# Side-chain swaps in a nanobody against D-alanyl-D-alanine dipeptidase

This site on a bacterial D-alanyl-D-alanine dipeptidase poses a mixed chemical problem. Its acidic side chains are costly to bury without charged or hydrogen-bonding partners, while the neighboring alanines and glycine offer only a shallow surface to grip.

Target sequence: MLKRILILWLALVIPAAADPIPDEFVEIREIIPDAVMDIRYVTEHNFLGTPVDGYHAAKCYLTEEAAAALAGVQADLNPFGFSIKIYDCYRPQRAVDHFVRWAKEVEDTATRTEFYPTLDKRNLFRDGYVAEKSSHSRGSTVDLTIVPVPVPDQPEFILGQTGQKECYLPADQRFADNSIDMGTGFDCFHKRSHPENPNLDPSQRINRLLLKTLMEKHGFQYYDKEWWHFTLKNEPFPDTYFDFVVK

Starting nanobody: EVQLVESGGGLVQPGGSLRLSCAASGVTFSVYRSGWFRQAPGKGREFVATHVALYGVGRTNYADSVKGRFTISRDNAGNSVYLQMNSLRAEDTAVYYCLFSEYDSSSKRVVGRYWGQGTQVTVSS

This is the structural model for those sequences.
């Protein structure tokens, strides 16, 4: 009796295998094996301060169409001694739901200094930094930067120490991301992160122009609040928000 | 219409070798991505190896579980793909599927994705 109850209980409690990765999606290193990975939402180094729901591996999934287009960007960068570095790709809807829950926990401001130093957390929805649906969940949006090759070392992130500086500070005064200097850190919710910000240093403007121009050449469009965020113009799934686990 | 014909599966002892072949017909655009996936009973389809030829660069990719044992190759026309499987293990037992993806350089789009019907590989003593 106990053996049968335990077997039945294990069969009822053992979760179904996570949904398979749809055939229309590829893991980016299959297409771009030299892409540099820095998948922030699988770590504590993000604006929530915790690994985000739905991220179980440091992997980038994109629709095959987006991945093939991104390979063109990498091919254009390589002769100049550069590579893309990827912060995020396909984002499960459950991860977006986690952002929503986090935004409603208005007393949790532990990550404010690095990620939203000049914003009231209560206004993140109004200001367009958090939404109930994300283009990332459609599978053709990528958050990325450029790194030199050979890739510089990046320091270990230590929660409560490493991320204590405002993300809009000069590069030598904030987290030492191995990115070329874009004028802000990744996920810096600030006007300096807007691609068209007129007050960047000349080198920061050149670096952003390099990324934007190459991404646009290969069929991506930028988001006007985030220099790192690009979506394929001709998405294969423009109205579908997926919710399979990144594994 | 693109048609994929797989061959080369079968029964082999541990430590043995097999060579899988997949030939595509009816291709009208460039085949930029071709490769092999496998599915064991009760599991999801898993990546084995691909060859990607895009923007003038050809490269191969392998799952960690097969590196050093399996080799992917293509013919010069790119319409056939092969998987040489050496030092086979019981855990390599699966149905193996070939994959081809077509790319239109003028529209810069993936325009077709095709799977074979699968070939059984069984590694058993």
């Amino acid at each position: 009796m106990l053996k049968r109850i335990l077997i039945l209980w294990l069969a009822l409690v053992i979760p179904a295998a996570a949904d398979p990765i749809p055939d229309e999606f590829v893991e980016i290193r299959e297409i771009i094996p030299d892409a540099v990975m820095d998948i922030r939402y699988v770590t504590e180094h993000n604006f929530l301060g915790t690994p985000v729901d739905g991220y179980h591996a440091a992997k980038c999934y994109l629709t095959e169409e987006a991945a093939a287009a991104l390979a063109g960007v990498q091919a254009d960068l390589n002769p100049f001694g550069f590579s893309i570095k990827i912060y995020d790709c396909y984002r499960p809807q459950r991860a977006v739901d986690h952002f929503v829950r986090w935004a409603k926990e208005v007393e949790d401001t532990a990550t404010r200094t690095e990620f939203y130093p000049t914003l009231d957390k209560r206004n993140l929805f109004r200001d367009g930094y958090v939404a109930e649906k994300s283009s990332h969940s459609r599978g053709s949006t990528v958050d990325l930067t450029i790194v030199p090759v050979p890739v510089p070392d990046q320091p270990e992130f230590i929660l409560g120490q490493t991320g204590q500086k405002e993300c809009y500070l000069p590069a030598d005064q904030r987290f030492a991301d191995n990115s070329i200097d874009m004028g802000t850190g990744f996920d810096c919710f600030h006007k300096r992160s807007h691609p068209e910000n007129p007050n960047l240093d000349p080198s920061q403007r050149i670096n952003r122009l390099l990324l934007k121009t190459l991404m646009e050449k290969h069929g991506f469009q930028y988001y006007d609040k985030e220099w790192w965020h690009f979506t394929l113009k001709n998405e294969p799934f423009p109205d579908t928000y997926f919710d399979f686990v990144v594994k | 219409e693109v048609q994929l014909v797989e061959s080369g599966g079968g029964l082999v002892q541990p430590g043995g070798s097999l060579r899988l072949s997949c030939a595509a017909s009816g291709v009208t655009f460039s085949v930029y991505r071709s490769g092999w996936f496998r599915q064991a009973p009760g599991k999801g389809r898993e990546f084995v190896a691909t060859h990607v030829a895009l923007y003038g660069v050809g490269r191969t990719n392998y799952a960690d579980s097969v590196k050093g044992r399996f080799t992917i190759s293509r013919d010069n026309a790119g319409n056939s793909v092969y998987l040489q499987m050496n030092s086979l293990r019981a855990e390599d037992t699966a149905v193996y599927y070939c994959l081809f993806s077509e790319y239109d350089s003028s529209s810069k789009r993936v325009v077709g994705r095709y799977w074979g019907q699968g070939t059984q590989v069984t590694v058993s003593s």

All structures and outcomes here were computed, not measured, and real binding may differ. Positions are numbered sequentially along each chain, without an antibody numbering scheme.

In the starting model, the binder's Y32, R33, S101 and R113 converged on target E64, with R33 also reaching E30 and R113 reaching E65. The binder's CDR2 loop lay across target I31, P33 and the helical stretch from A68 to A75. Each step altered the parent sequence, meaning the best design up to that point.

## Step 1: S to E at position 101

With this CDR3 swap, predicted engagement of the target waned sharply. The binder's S101 had hydrogen-bonded to target E64, and the variant could not be placed reliably. Replacing a small hydroxyl donor with a carboxylate probably set two negative charges against each other.

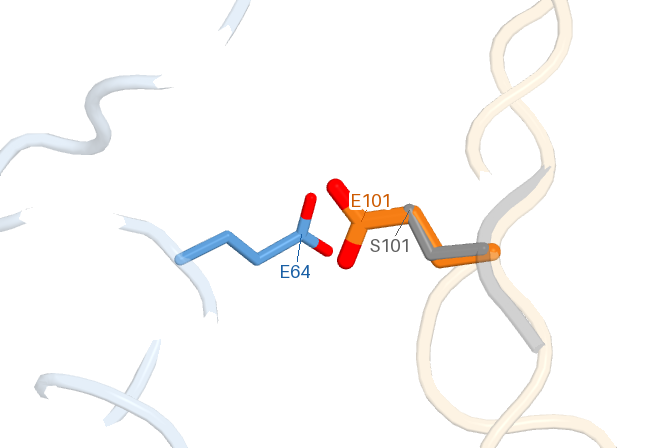
S to E at position 101 near target E64, overlaid on the parent's pose, with the old side chain gray, the new one orange and the target blue. The close-ups each come from a single predicted structure, whose polar contacts are dashed; the text follows the consensus of the predictions, so the two can differ.

## Step 2: K to P at position 108

This CDR3 swap was predicted to make the nanobody a tighter binder than its parent. The lysine had only grazed target K217, and the proline made no lasting contact. Removing a positive charge near another lysine, or stiffening the loop, may have helped. This variant became the parent sequence.

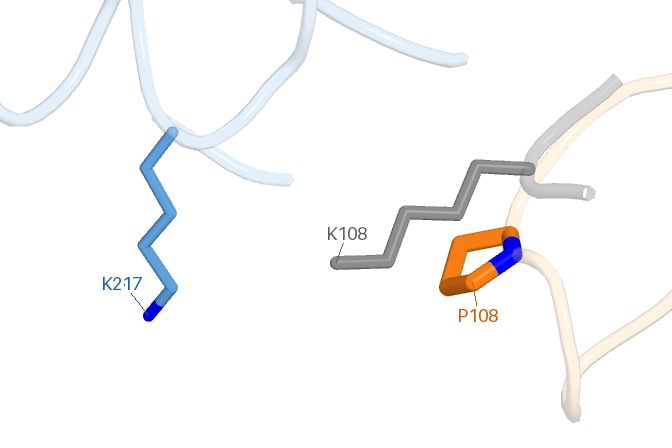
K to P at position 108, with target K217.

## Step 3: S to R at position 107

The mutant was expected to bind far less avidly than the parent sequence. Neither side chain at this CDR3 position held on to the target. Elsewhere, binder T50 shifted its hydrogen bond to the backbone of target E30, binder N61 lost its bond to that backbone, and binder R59 gained a salt bridge to target D34. These mixed changes did not clearly explain the loss.

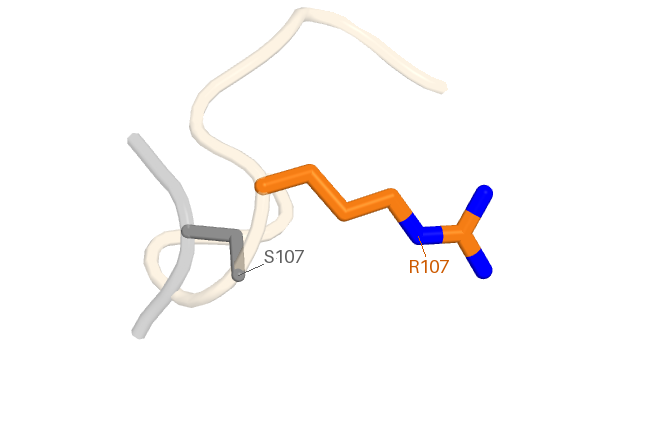
S to R at position 107, with no target residue close enough to draw.

## Step 4: V to H at position 52, Y to F at 55, R to D at 59

Affinity after these CDR2 swaps was estimated to be far below the parent's. Binder V52 had rested against target I31, whereas histidine only brushed I31 and E30. Aspartate at 59 kept little of the arginine's contact with target P33, while phenylalanine at 55 still covered target A71, G72 and A75. The weakened contacts cast suspicion on positions 52 and 59, but no swap was isolated.

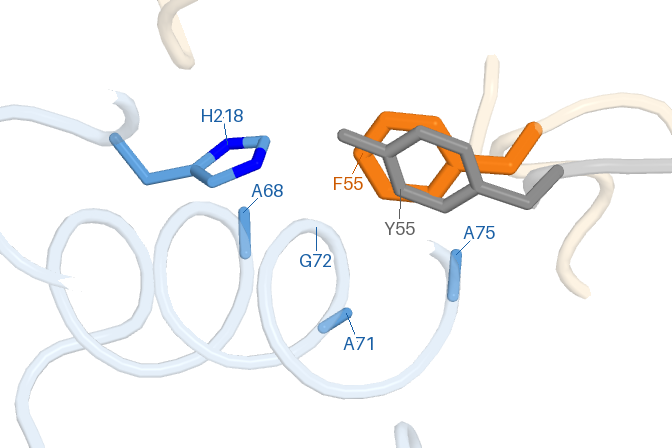
Y to F at position 55, with target A68, A71, G72, A75 and H218.

## Step 5: Y to I at position 55

Modelled engagement fell steeply with this swap. The binder's tyrosine had spanned target A71, G72 and A75, but isoleucine scarcely reached A75. Glycine and alanine leave a helix face open to a flat ring, and a shorter, branched side chain apparently could not cover it.

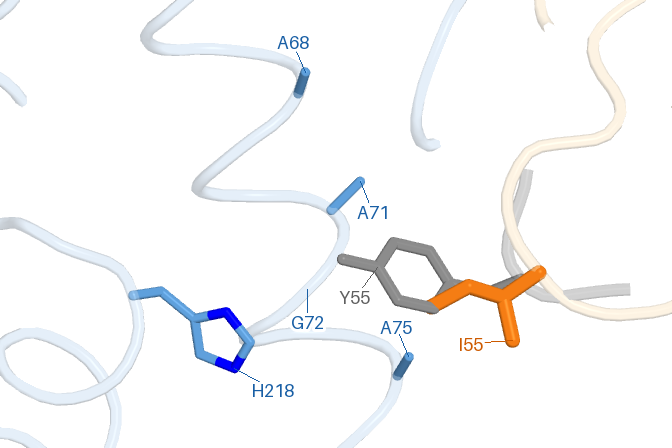
Y to I at position 55, with target A68, A71, G72, A75 and H218.

## Step 6: Y to F at position 32

This CDR1 swap was predicted to yield a much looser binder. Phenylalanine still lay against target E64 and also reached A68, but it lacked the hydroxyl that had hydrogen-bonded to E64. The added nonpolar contact seemingly did not compensate for leaving the carboxylate with one partner fewer.

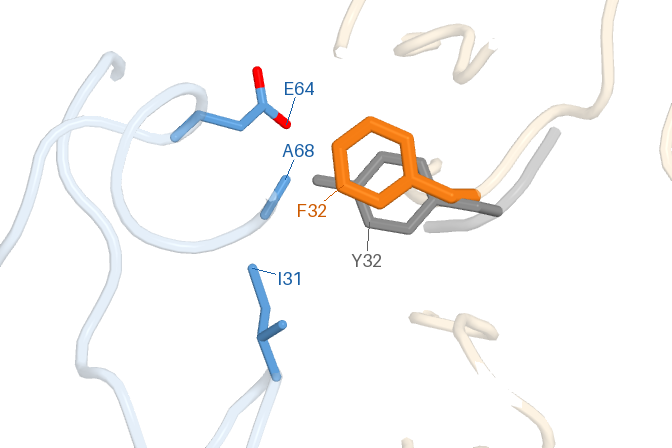
Y to F at position 32, with target I31, E64 and A68.

## Step 7: R to K at position 33, L to I at 54, Y to L at 55

This mutant was expected to bind much less avidly than the parent sequence, and its placement was uncertain. In the parent, binder R33 had formed salt bridges with target E30 and E64, L54 had touched target A68, and Y55 had covered the adjoining helix face. Lysine keeps the charge but lacks arginine's broad hydrogen-bonding head, and the other swaps altered shape. Any of them could have been responsible.

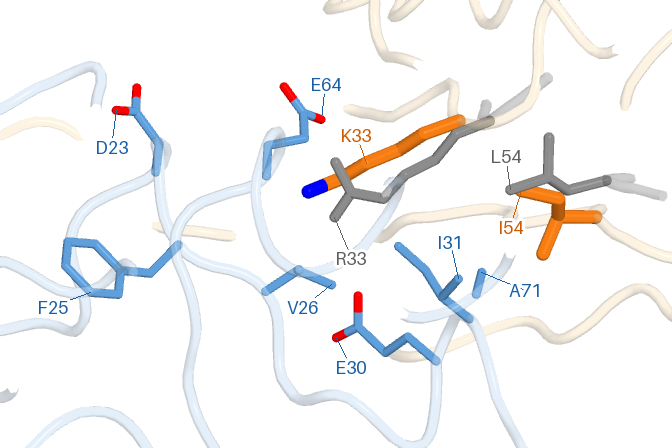
R to K at position 33 and L to I at 54, with target residues including E30, I31, E64 and A71.

## Step 8: R to K at position 33, R to L at 59, R to K at 113

Estimated affinity was far lower than the parent's, and no dependable binding arrangement emerged. The binder's R33 and R113 had tied together target E30, E64 and E65, while R59 had leaned on target P33. Positive charge alone may not suffice at these glutamates, although the leucine swap clouded that inference.

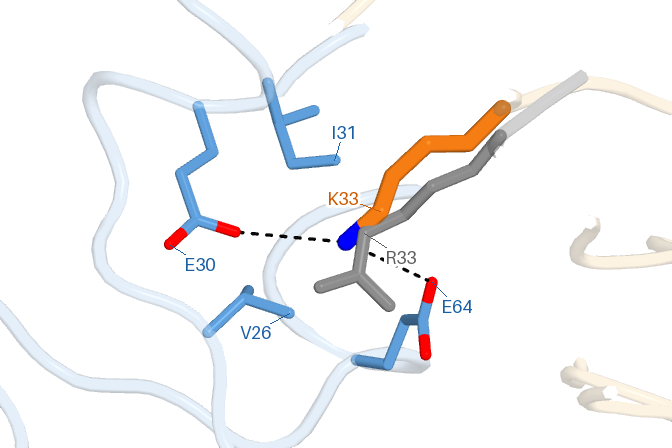
R to K at position 33, with target V26, E30, I31 and E64.

## Step 9: L to G at position 54

Computed engagement dropped markedly after this CDR2 swap. The leucine's contact with target A68 vanished, and binder T50 let go of target E30. New contacts, including binder Y32 against A68, did not offset this. Glycine probably both emptied a nonpolar contact and loosened the loop.

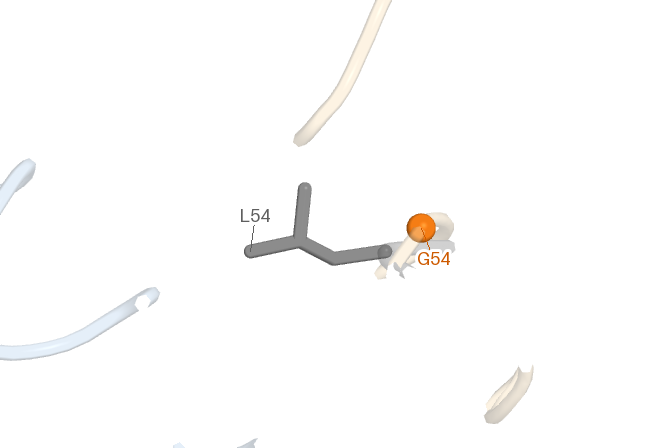
L to G at position 54, with the parent overlaid on the new pose and no target residue close enough to draw.

## Step 10: S to D at position 30, Y to F at 32, A to V at 53

Together these swaps were predicted to give a looser binder than the parent sequence. Binder positions 30 and 53 had no persistent target contact before or after, while F32 again lacked the hydrogen bond to target E64. The loss was milder than with that swap alone, for reasons the contacts did not reveal.

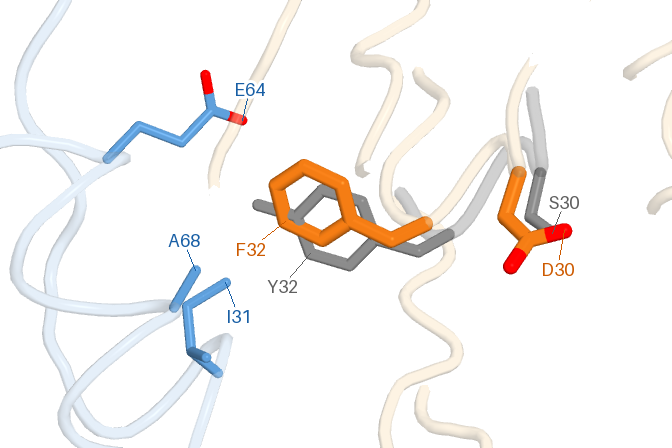
Y to F at position 32 and S to D at 30, with target I31, E64 and A68.

## Step 11: Y to L at position 32, Y to E at 55, R to Q at 59

The mutant was expected to bind less avidly than its parent. Binder L32 touched target E64 without hydrogen-bonding to it, E55 left the helix face, and Q59 lost target P33. Those losses fitted a decline, but did not explain why it was smaller than with isoleucine alone at 55.

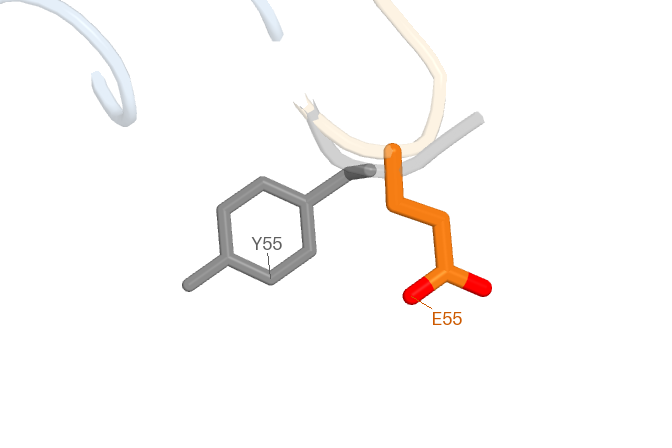
Y to E at position 55, with the parent overlaid on the new pose and no target residue close enough to draw.

## Step 12: T to P at position 50

This variant's affinity was estimated to be far below the parent's, and the model could not settle its position. Binder T50, at the base of CDR2, had nestled against target E30 and hydrogen-bonded to it. Proline has no donor to offer and may also have distorted the backbone.

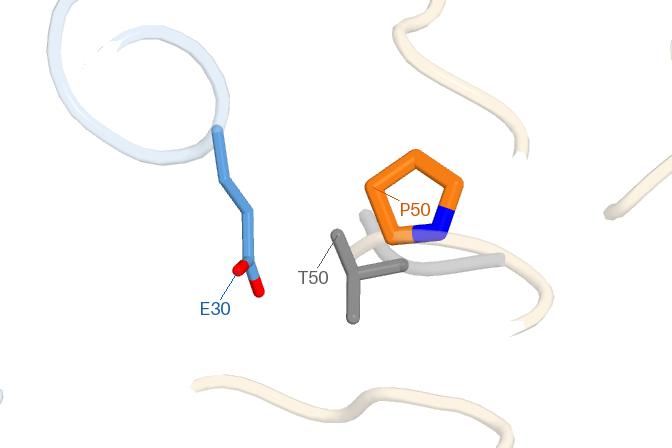
T to P at position 50 near target E30, overlaid on the parent's pose.

## Step 13: Y to R at position 32, R to A at 59, V to I at 110

Predicted engagement weakened greatly. Binder R32 lost the tyrosine's hold on target E64 despite its complementary charge, although binder Y103 gained a hydrogen bond there. Binder A59 still touched target P33, and I110 kept the valine's contacts with target E64 and E65. Position 32 was thus a plausible but unproven cause.

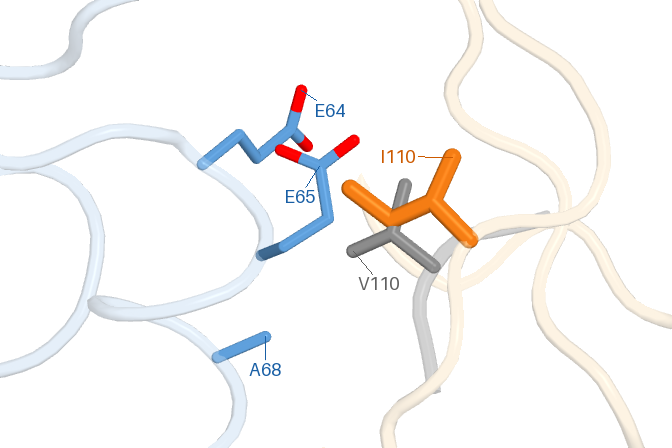
V to I at position 110, with target E64, E65 and A68.

## Step 14: T to R at position 50, Y to V at 55, V to R at 110

These swaps were predicted to make a far looser binder, with no trustworthy placement. Binder T50 and V110 had sat close against target glutamates, where arginines may have been too bulky despite their charge. Valine at 55 also removed the ring from the helix face, so blame could not be assigned.

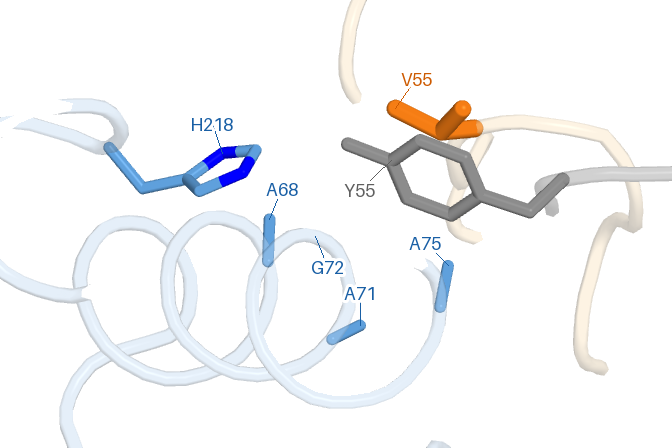
Y to V at position 55, with target A68, A71, G72, A75 and H218.

## Step 15: S to D at position 30, V to I at 57, Y to F at 103

This mutant was expected to bind more avidly than the parent sequence. In CDR2, isoleucine reached target P33, which the shorter valine had not held. In CDR3, phenylalanine settled against target A68, which tyrosine had only skimmed. Binder position 30 stayed out of contact, and binder V110 and R113 eased away from target E64, though R113 kept its salt bridges. Added nonpolar contact may explain the gain, but no single swap could be credited. All were retained.

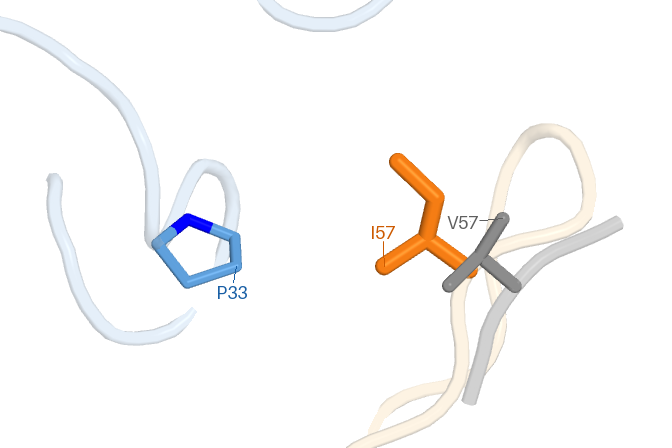
V to I at position 57, with target P33.

## The resulting design

The best design combined K to P at position 108 with S to D at 30, V to I at 57 and Y to F at 103. It had a confidently modelled interface and was predicted to bind far better than the starting nanobody.

Final sequence: EVQLVESGGGLVQPGGSLRLSCAASGVTFDVYRSGWFRQAPGKGREFVATHVALYGIGRTNYADSVKGRFTISRDNAGNSVYLQMNSLRAEDTAVYYCLFSEFDSSSPRVVGRYWGQGTQVTVSS

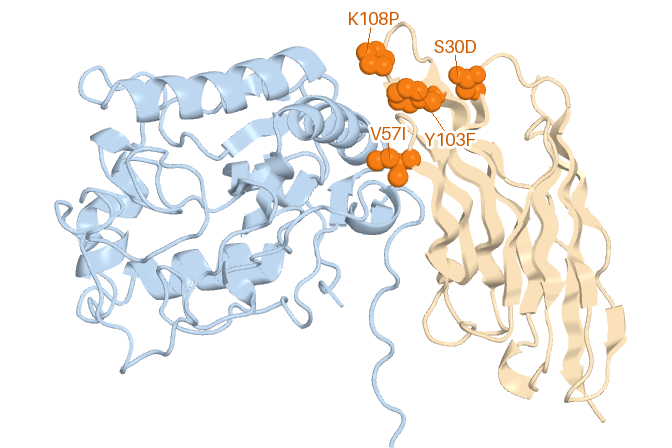
The final complex, with the target pale blue, the binder pale orange and the changed side chains as orange spheres.

## What this target wants

At target E30, E64 and E65, the predictions favor well-fitted polar partners: binder arginines at 33 and 113, tyrosine with its hydroxyl at 32, and small donors at 50 and 101. The support for the arginines came only from combined swaps.

Along the target's A68 to A75 stretch, they favor an aromatic ring at binder position 55 and leucine at 54, with binder V52 against target I31 and R59 against target P33. The preferred design also had nonpolar I57 and F103 at these patches, and proline at 108.

The predictions argue against an acid facing target E64, proline at binder position 50, and trimming the side chains at 54 or 55. They also caution against adding arginine merely because the site is acidic, since every variant that did so fared much worse.